Our target is the AMMECR1 domain-containing protein from Fungi incertae sedis.

Target sequence: MNLEDGLREYALTSALHDTRFSPISLKEVPSLTCTVSLLTDFEAAVSHLDWEIGKHGVWIEFRGKRGERRTATFLPQIASEQGWTKLETIDQLLRKGGYHDEPTQEMYGAIKLTRYQSKKAELTYSEYVAME

Starting nanobody: QVQLVESGGGLVQSGDSLRLSCTASGRTSGIMSVGWYRQAPGKRRELVADINRFGRTDYADSVKGRFTISRDNTKDTVYLQMNSLKPEDTAVYYCNALVPPDSDQYWGKGTQVTVSS

The two are predicted to dock like this:
């Protein structure tokens, strides 16, 4: 029981619940990687285009046709991976949040946009063991 | 993760004022936006006002000029000042918090506001 403990048991517990492998005879434990993503640097944008593709995730709040509050977000990498412009990204966010009509300039002006960034940390099993 | 507790509801007469409070506890640093909703019997729940963590506010047309939403970040509390109350304002009022990125929503249990003529 000198597994390096604490947090690492989460990864093992999740894998063990699947029960696809022998709990102990396996060599795959050394091949595991834990990834943690944190969202940081939340900032109010002055417009629906006040953000940078490739740098910022985008969180929008807007009103649906009945006045209801709706939200949608894309993580920082999404627009660049899709090859979208800023405006295309906003249009996709509106669709993701349930707005399927052609957006007007009034709709664009009413969007409350918050931009943010993402930081990742990864740790392989061998890196974890080397820490102690 | 986030708990919301409303207070300040009650029975008042038309023209009176009330102030509702929504106090958040738990992991409150992730809250992006807080809104007040209301639901009258037989009606859909409607957004009355909201305020984001940057101070931007929005109001339903039916309450503009009468209601004011505000935030005290030192107390993790959002207020709804309701002036010139009308019988049509009678409803259960709910506080709601939004936490990005997955739009997780947290709801209070509600507080009754009853406005008699």
């Amino acid at each position: 029981m000198n597994l390096e403990d604490g947090l690492r048991e989460y990864a093992l517990t999740s894998a063990l619940h699947d029960t696809r492998f022998s709990p102990i005879s396996l060599k795959e434990v050394p091949s595991l990687t834990c990834t943690v993503s944190l969202l940081t640097d939340f900032e109010a944008a002055v417009s629906h285009l006040d953000w940078e593709i490739g740098k910022h995730g985008v969180w929008i709040e807007f009103r649906g046709k009945r006045g209801e509050r709706r939200t949608a977000t894309f993580l920082p990498q999404i627009a660049s991976e899709q090859g979208w412009t800023k405006l295309e990204t906003i249009d996709q966010l509106l669709r993701k949040g349930g707005y399927h009509d052609e957006p007007t300039q009034e709709m664009y002006g009413a969007i409350k946009l918050t931009r943010y960034q993402s930081k990742k940390a990864e740790l392989t099993y061998s890196e974890y063991v080397a820490m102690e | 993760q986030v708990q919301l507790v409303e207070s300040g509801g009650g029975l008042v007469q038309s023209g009176d004022s009330l102030r509702l409070s929504c106090t958040a506890s738990g992991r409150t640093s992730g809250i992006m936006s807080v809104g007040w909703y209301r639901q009258a019997p037989g009606k859909r729940r409607e957004l009355v006002a909201d305020i984001n963590r940057f101070g931007r506010t929005d109001y339903a047309d039916s309450v503009k000029g009468r209601f004011t939403i505000s935030r005290d970040n030192t107390k993790d509390t959002v207020y709804l000042q309701m002036n010139s109350l009308k019988p049509e304002d009678t409803a259960v009022y709910y506080c709601n918090a939004l936490v990005p990125p997955d739009s997780d929503q947290y709801w209070g249990k509600g507080t009754q506001v009853t406005v008699s003529s």

Nobody has measured binding here; every structure and outcome is a computed prediction.

## Trial 1: P100L

We begin in the binder's CDR3 loop with P100L, replacing a proline that rests on target F42 and W59. The predicted consequence is that binding worsens. Leucine reaches target L39, W59, T73 and Y116, but the binder shifts, losing polar links to target E61 and K112, which may outweigh the gain. The starting design remains our reference, the best so far.

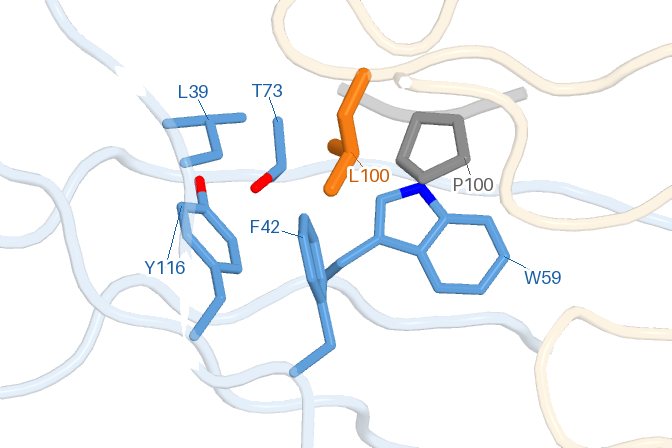
P100L beside target L39, F42, W59, T73 and Y116, with the old side chain gray, the new one orange and target residues blue. In every panel, a dashed line is a polar contact in that particular model; the text counts only contacts that most of the models share.

## Trial 2: Q105T

Q105T changes a CDR3 glutamine with no lasting target contact. Assuming the binder acquires it, the complex is expected to be about as stable as before. Threonine also stays clear of the target, which may be why. We keep the reference.

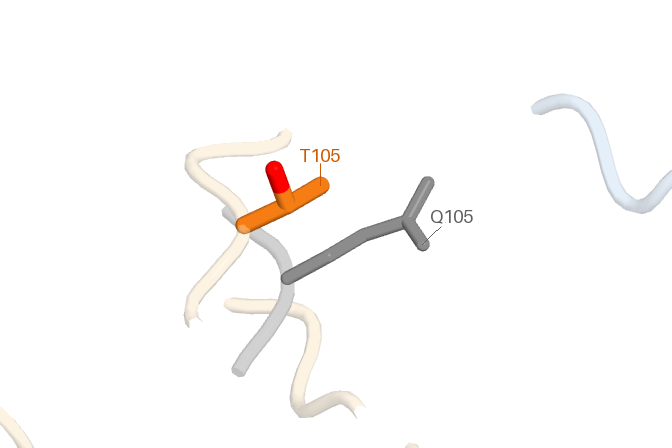
Q105T, with no target residue near enough to draw.

## Trial 3: G55D and D102E

Next come G55D in CDR2 and D102E in CDR3, where neither original residue steadily touches the target. Compared with the reference, they produce tighter predicted binding. The replacements make no steady contact either. Binder D58 now packs against target R63, but the contacts don't really explain the gain. We carry both mutations forward.

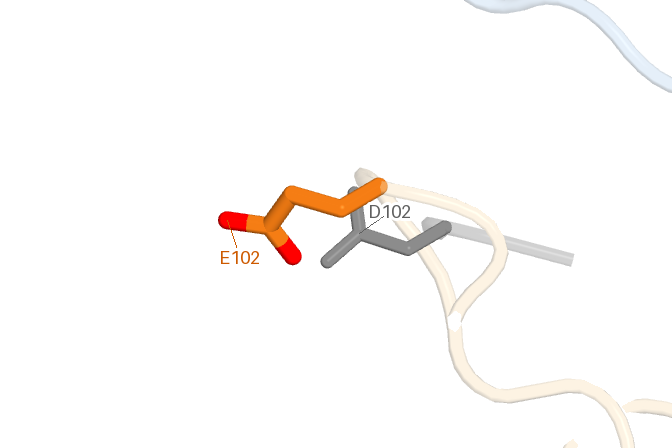
D102E, with no target residue within drawing range.

## Trial 4: N96Q and L98I

In CDR3, N96 hydrogen-bonds to target R69, and L98 leans on the same arginine. For N96Q with L98I, the prediction is that binding roughly holds. Glutamine keeps the bond, and isoleucine touches target R69 and W59, so similar chemistry seems to do a similar job. Neither is kept.

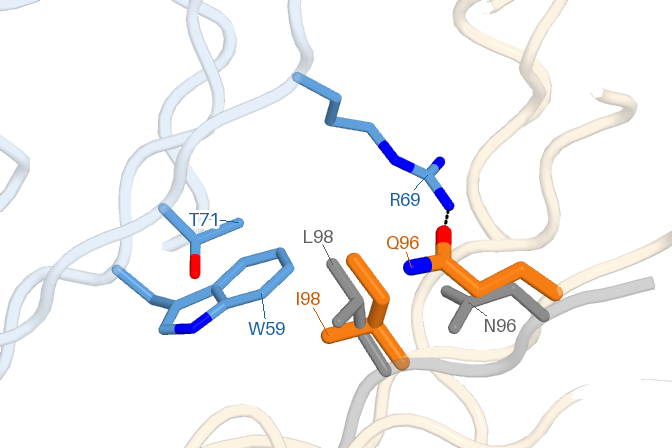
N96Q and L98I with target W59, R69 and T71.

## Trial 5: D58Y and P100L

D58Y removes a CDR2 aspartate salt-bridged to target R63, while P100L replaces the proline on target W59. With both in place, the modelled complex is far less stable. No reliable pose emerges, so losing the charge pair is only a plausible cause. The reference stands.

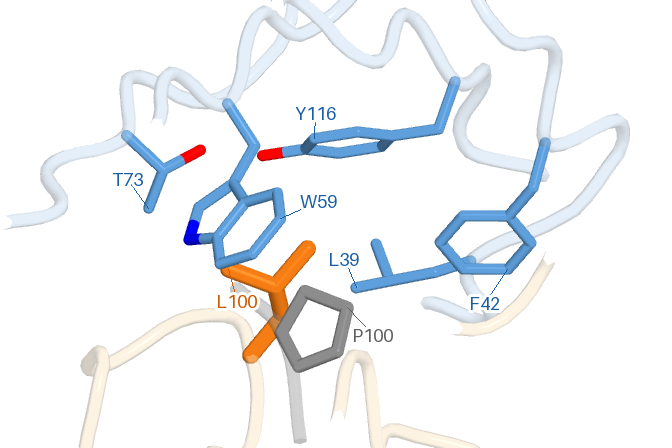
P100L with target L39, F42, W59, T73 and Y116.

## Trial 6: F54V and S103T

F54V shrinks a CDR2 residue lying against target F42, E43, A44 and T114. S103T alters a CDR3 serine hydrogen-bonded to target W59 and T71. Against the reference, the pair gives tighter computed binding.

Valine reaches the same neighbours with less bulk, and threonine trades the hydrogen bonds for packing on target W59. Binder D50 gains a salt bridge to target R69, and binder N52 a hydrogen bond to target E61. Perhaps CDR2 seats better, though this trial cannot divide the credit. Both mutations join the reference.

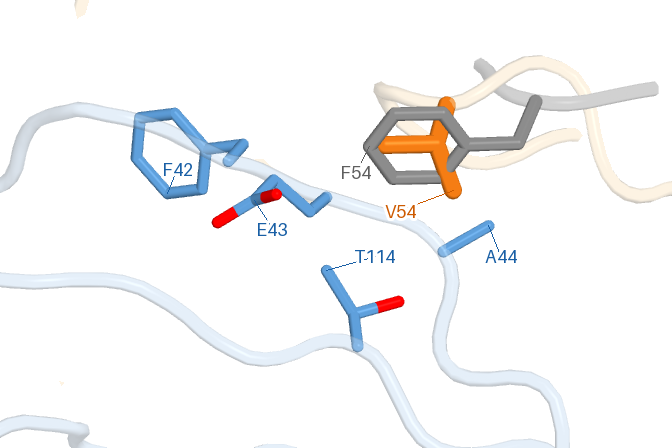
F54V with target F42, E43, A44 and T114.

## Trial 7: S33D and R56I

Now consider S33D and R56I. In CDR1, S33 hydrogen-bonds to target R69; in CDR2, R56 touches target A44 and bonds to the target backbone at A45 and L113. Here predicted binding worsens sharply, and the binder cannot be placed with confidence. Isoleucine's side chain cannot donate hydrogen bonds, a possible cause, though aspartate may contribute too. We drop both.

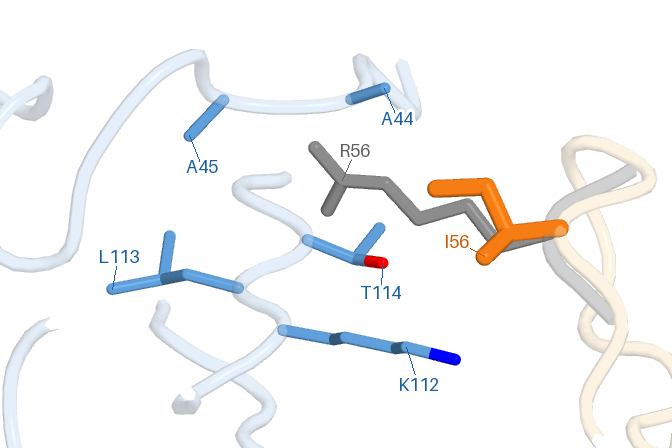
R56I, laid onto the earlier design's pose, with target A44, A45, K112, L113 and T114.

## Trial 8: R27A and R53S

R27A removes a CDR1 arginine that pairs with target E9 and touches target Y10. R53S removes a CDR2 arginine resting on target F42. If the binder takes both, we expect a less stable complex. Alanine has no steady partner, serine only grazes target A44, and the pose moves, taking binder M32 off target F42 and W59. Either long side chain may help orient the binder, and both arginines stay.

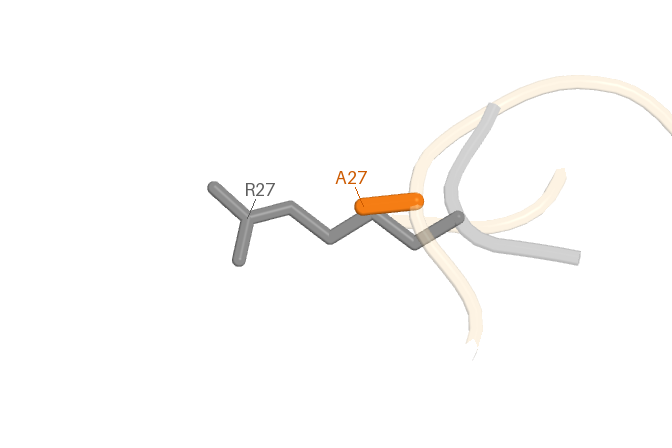
R27A, with the old binder laid onto the new pose and no target residue near enough to draw.

## Trial 9: V54W

V54W puts the largest side chain where valine meets target F42, E43, A44 and T114. Relative to the reference, it produces far looser predicted binding. Tryptophan loses target T114, and binder S33 and N52 lose their hydrogen bonds to target R69 and E61. The bulk probably unsettles these nearby bonds. Valine stays.

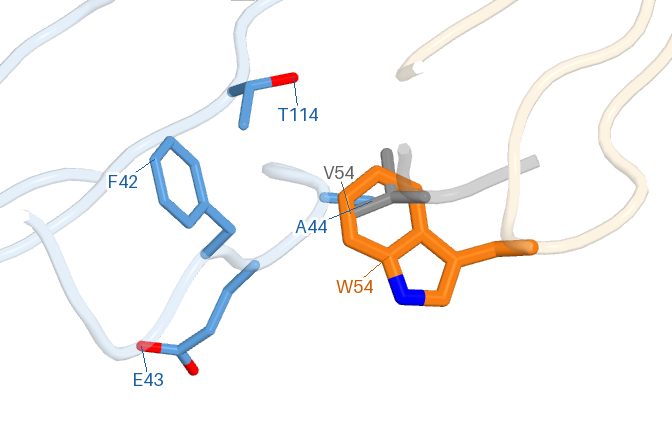
V54W with target F42, E43, A44 and T114.

## Trial 10: D50T and R53Q

D50T and R53Q neutralize two CDR2 charges. D50 sits near target E61 and salt-bridges target R69, while R53 lies on target F42. The computed result is that binding worsens greatly. Without a trustworthy pose, we can only suspect the missing salt bridge. Neither is kept.

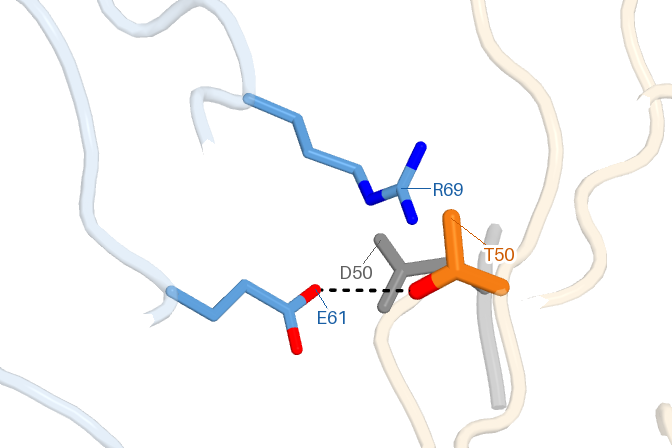
D50T with target E61 and R69.

## Trial 11: P100L

We return to P100L, with the proline now touching target L39 and W59. Assuming this binder acquires it, the complex is predicted to be more stable. Leucine spans target L39, F42, W59 and T73, and binder M32 regains target T114.

Remember that the same mutation shifted the pose and hurt in trial 1. This largely hydrophobic patch plausibly suits leucine only once the intervening mutations let the binder accommodate it. P100L enters the reference.

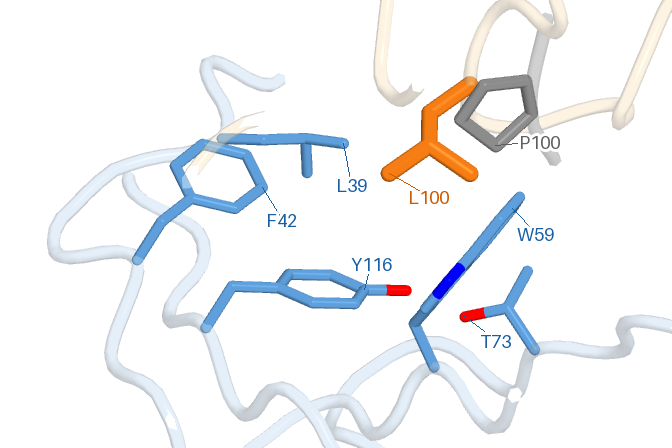
P100L among target L39, F42, W59, T73 and Y116.

## Trial 12: V54F and Q105T

V54F restores phenylalanine where valine contacts target F42, E43, A44 and T114, and Q105T changes the glutamine outside the interface. Compared with the reference, they give much looser modelled binding. Phenylalanine keeps those neighbours and threonine finds none, but binder T57 and Y59 lose backbone hydrogen bonds to target K112 and R63. Since Q105T was about neutral on the starting design, suspicion falls on the ring. We discard both.

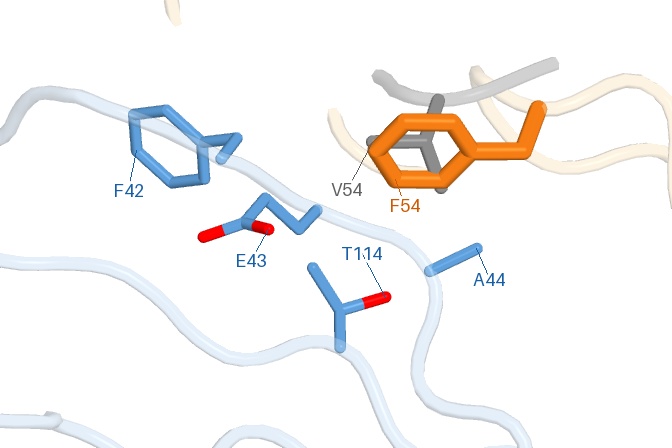
V54F with target F42, E43, A44 and T114.

## Trial 13: V54F and V99T

Here V54F, at the same patch, comes with V99T, at a CDR3 position lacking steady contact. The prediction for this pair is that binding worsens steeply. Threonine just brushes target W59. Phenylalanine again keeps valine's neighbours, while binder N52 and R56 lose bonds to target E61 and L113. That fits bulk at position 54 disturbing CDR2, though V99T may share the blame. The reference is unchanged.

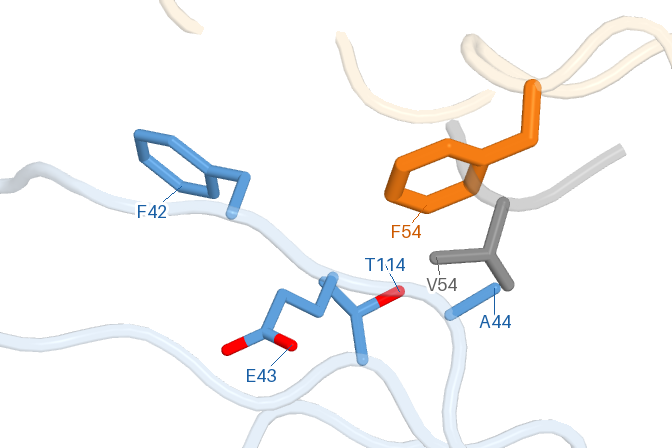
V54F beside target F42, E43, A44 and T114.

## Trial 14: N52D and R56S

N52D puts a charge on the CDR2 asparagine bonded to target E61, and R56S shortens the arginine holding the target backbone at A45 and L113. Given both, the complex is computed to be far less stable. Both new residues turn to target K112, aspartate through a salt bridge and serine through a hydrogen bond. Aspartate is probably repelled by target E61, and serine may be too short for arginine's job. We keep neither.

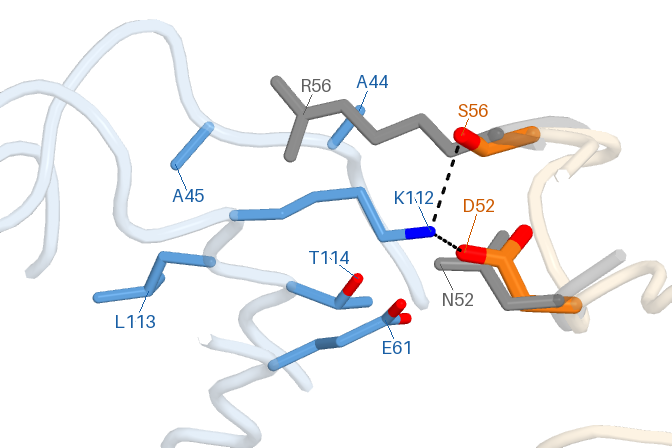
N52D and R56S with target A44, A45, E61, K112, L113 and T114.

## Trial 15: N52L and R53I

N52L and R53I put hydrophobic side chains where the binder bonds to target E61 and rests on target F42. Set against the reference, they produce far weaker predicted binding. Isoleucine still meets target F42, but leucine only skims target W59, E61, R69 and T114. Its inability to replace the hydrogen bond may be part of the cost. Both are left behind.

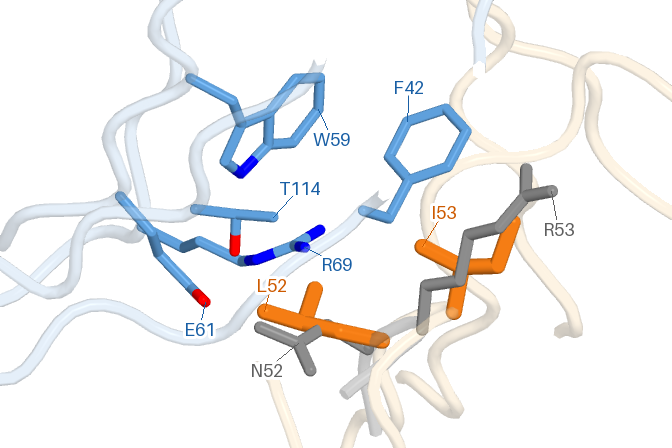
N52L and R53I with target F42, W59, E61, R69 and T114.

## Trial 16: R53L and T57W

R53L replaces the arginine on target F42, and T57W enlarges a CDR2 threonine with a backbone hydrogen bond to target K112. The modelled consequence is that binding worsens. Leucine keeps target F42, but tryptophan hardly reaches target K112, and binder Y59 loses its backbone bond to target R63. The large ring may displace this stretch of backbone, though neither mutation is tested alone. The reference stays.

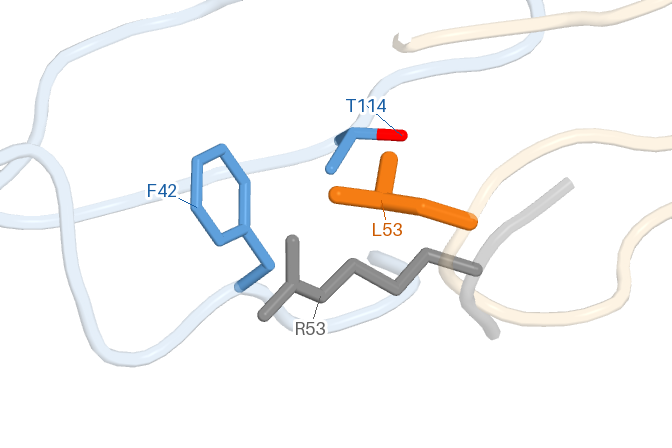
R53L with target F42 and T114.

## The design and its lessons

The best design overall comes from trial 11. It carries F54V, G55D, P100L, D102E and S103T, has a confidently modelled interface, and is predicted to bind far better than the start.

Final sequence: QVQLVESGGGLVQSGDSLRLSCTASGRTSGIMSVGWYRQAPGKRRELVADINRVDRTDYADSVKGRFTISRDNTKDTVYLQMNSLKPEDTAVYYCNALVLPETDQYWGKGTQVTVSS

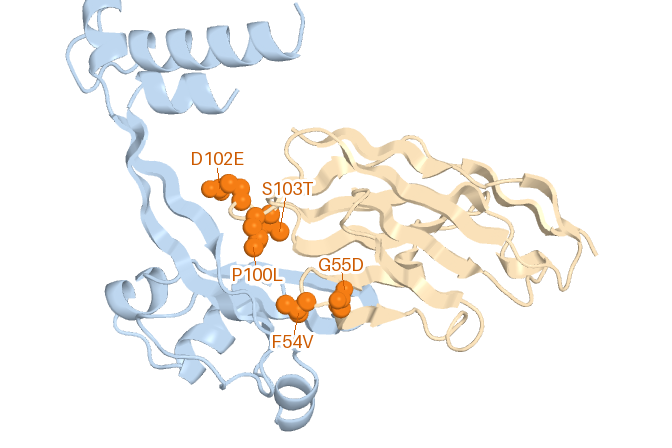
The whole final complex, with the target pale blue, the binder pale orange and side chains that differ from the start as orange spheres.

So what does this target want? The predictions favor nonpolar packing around target F42 and W59, supplied by binder M32, L98, L100 and T103, although leucine at 100 helps only in the later background. At binder position 54, they favor compact valine over an aromatic ring.

Beside that patch, they favor a polar network: binder S33 and acidic D50 on target R69, neutral binder N52 on target E61, acidic binder D58 on target R63, and the binder's long R56 reaching the target backbone. Binder T57 and Y59 add backbone hydrogen bonds.

They argue against adding bulk at binder positions 54 or 57, stripping out those polar partners, or replacing binder R53. Most of these warnings come from paired mutations, so the firmest is to keep large rings out of position 54.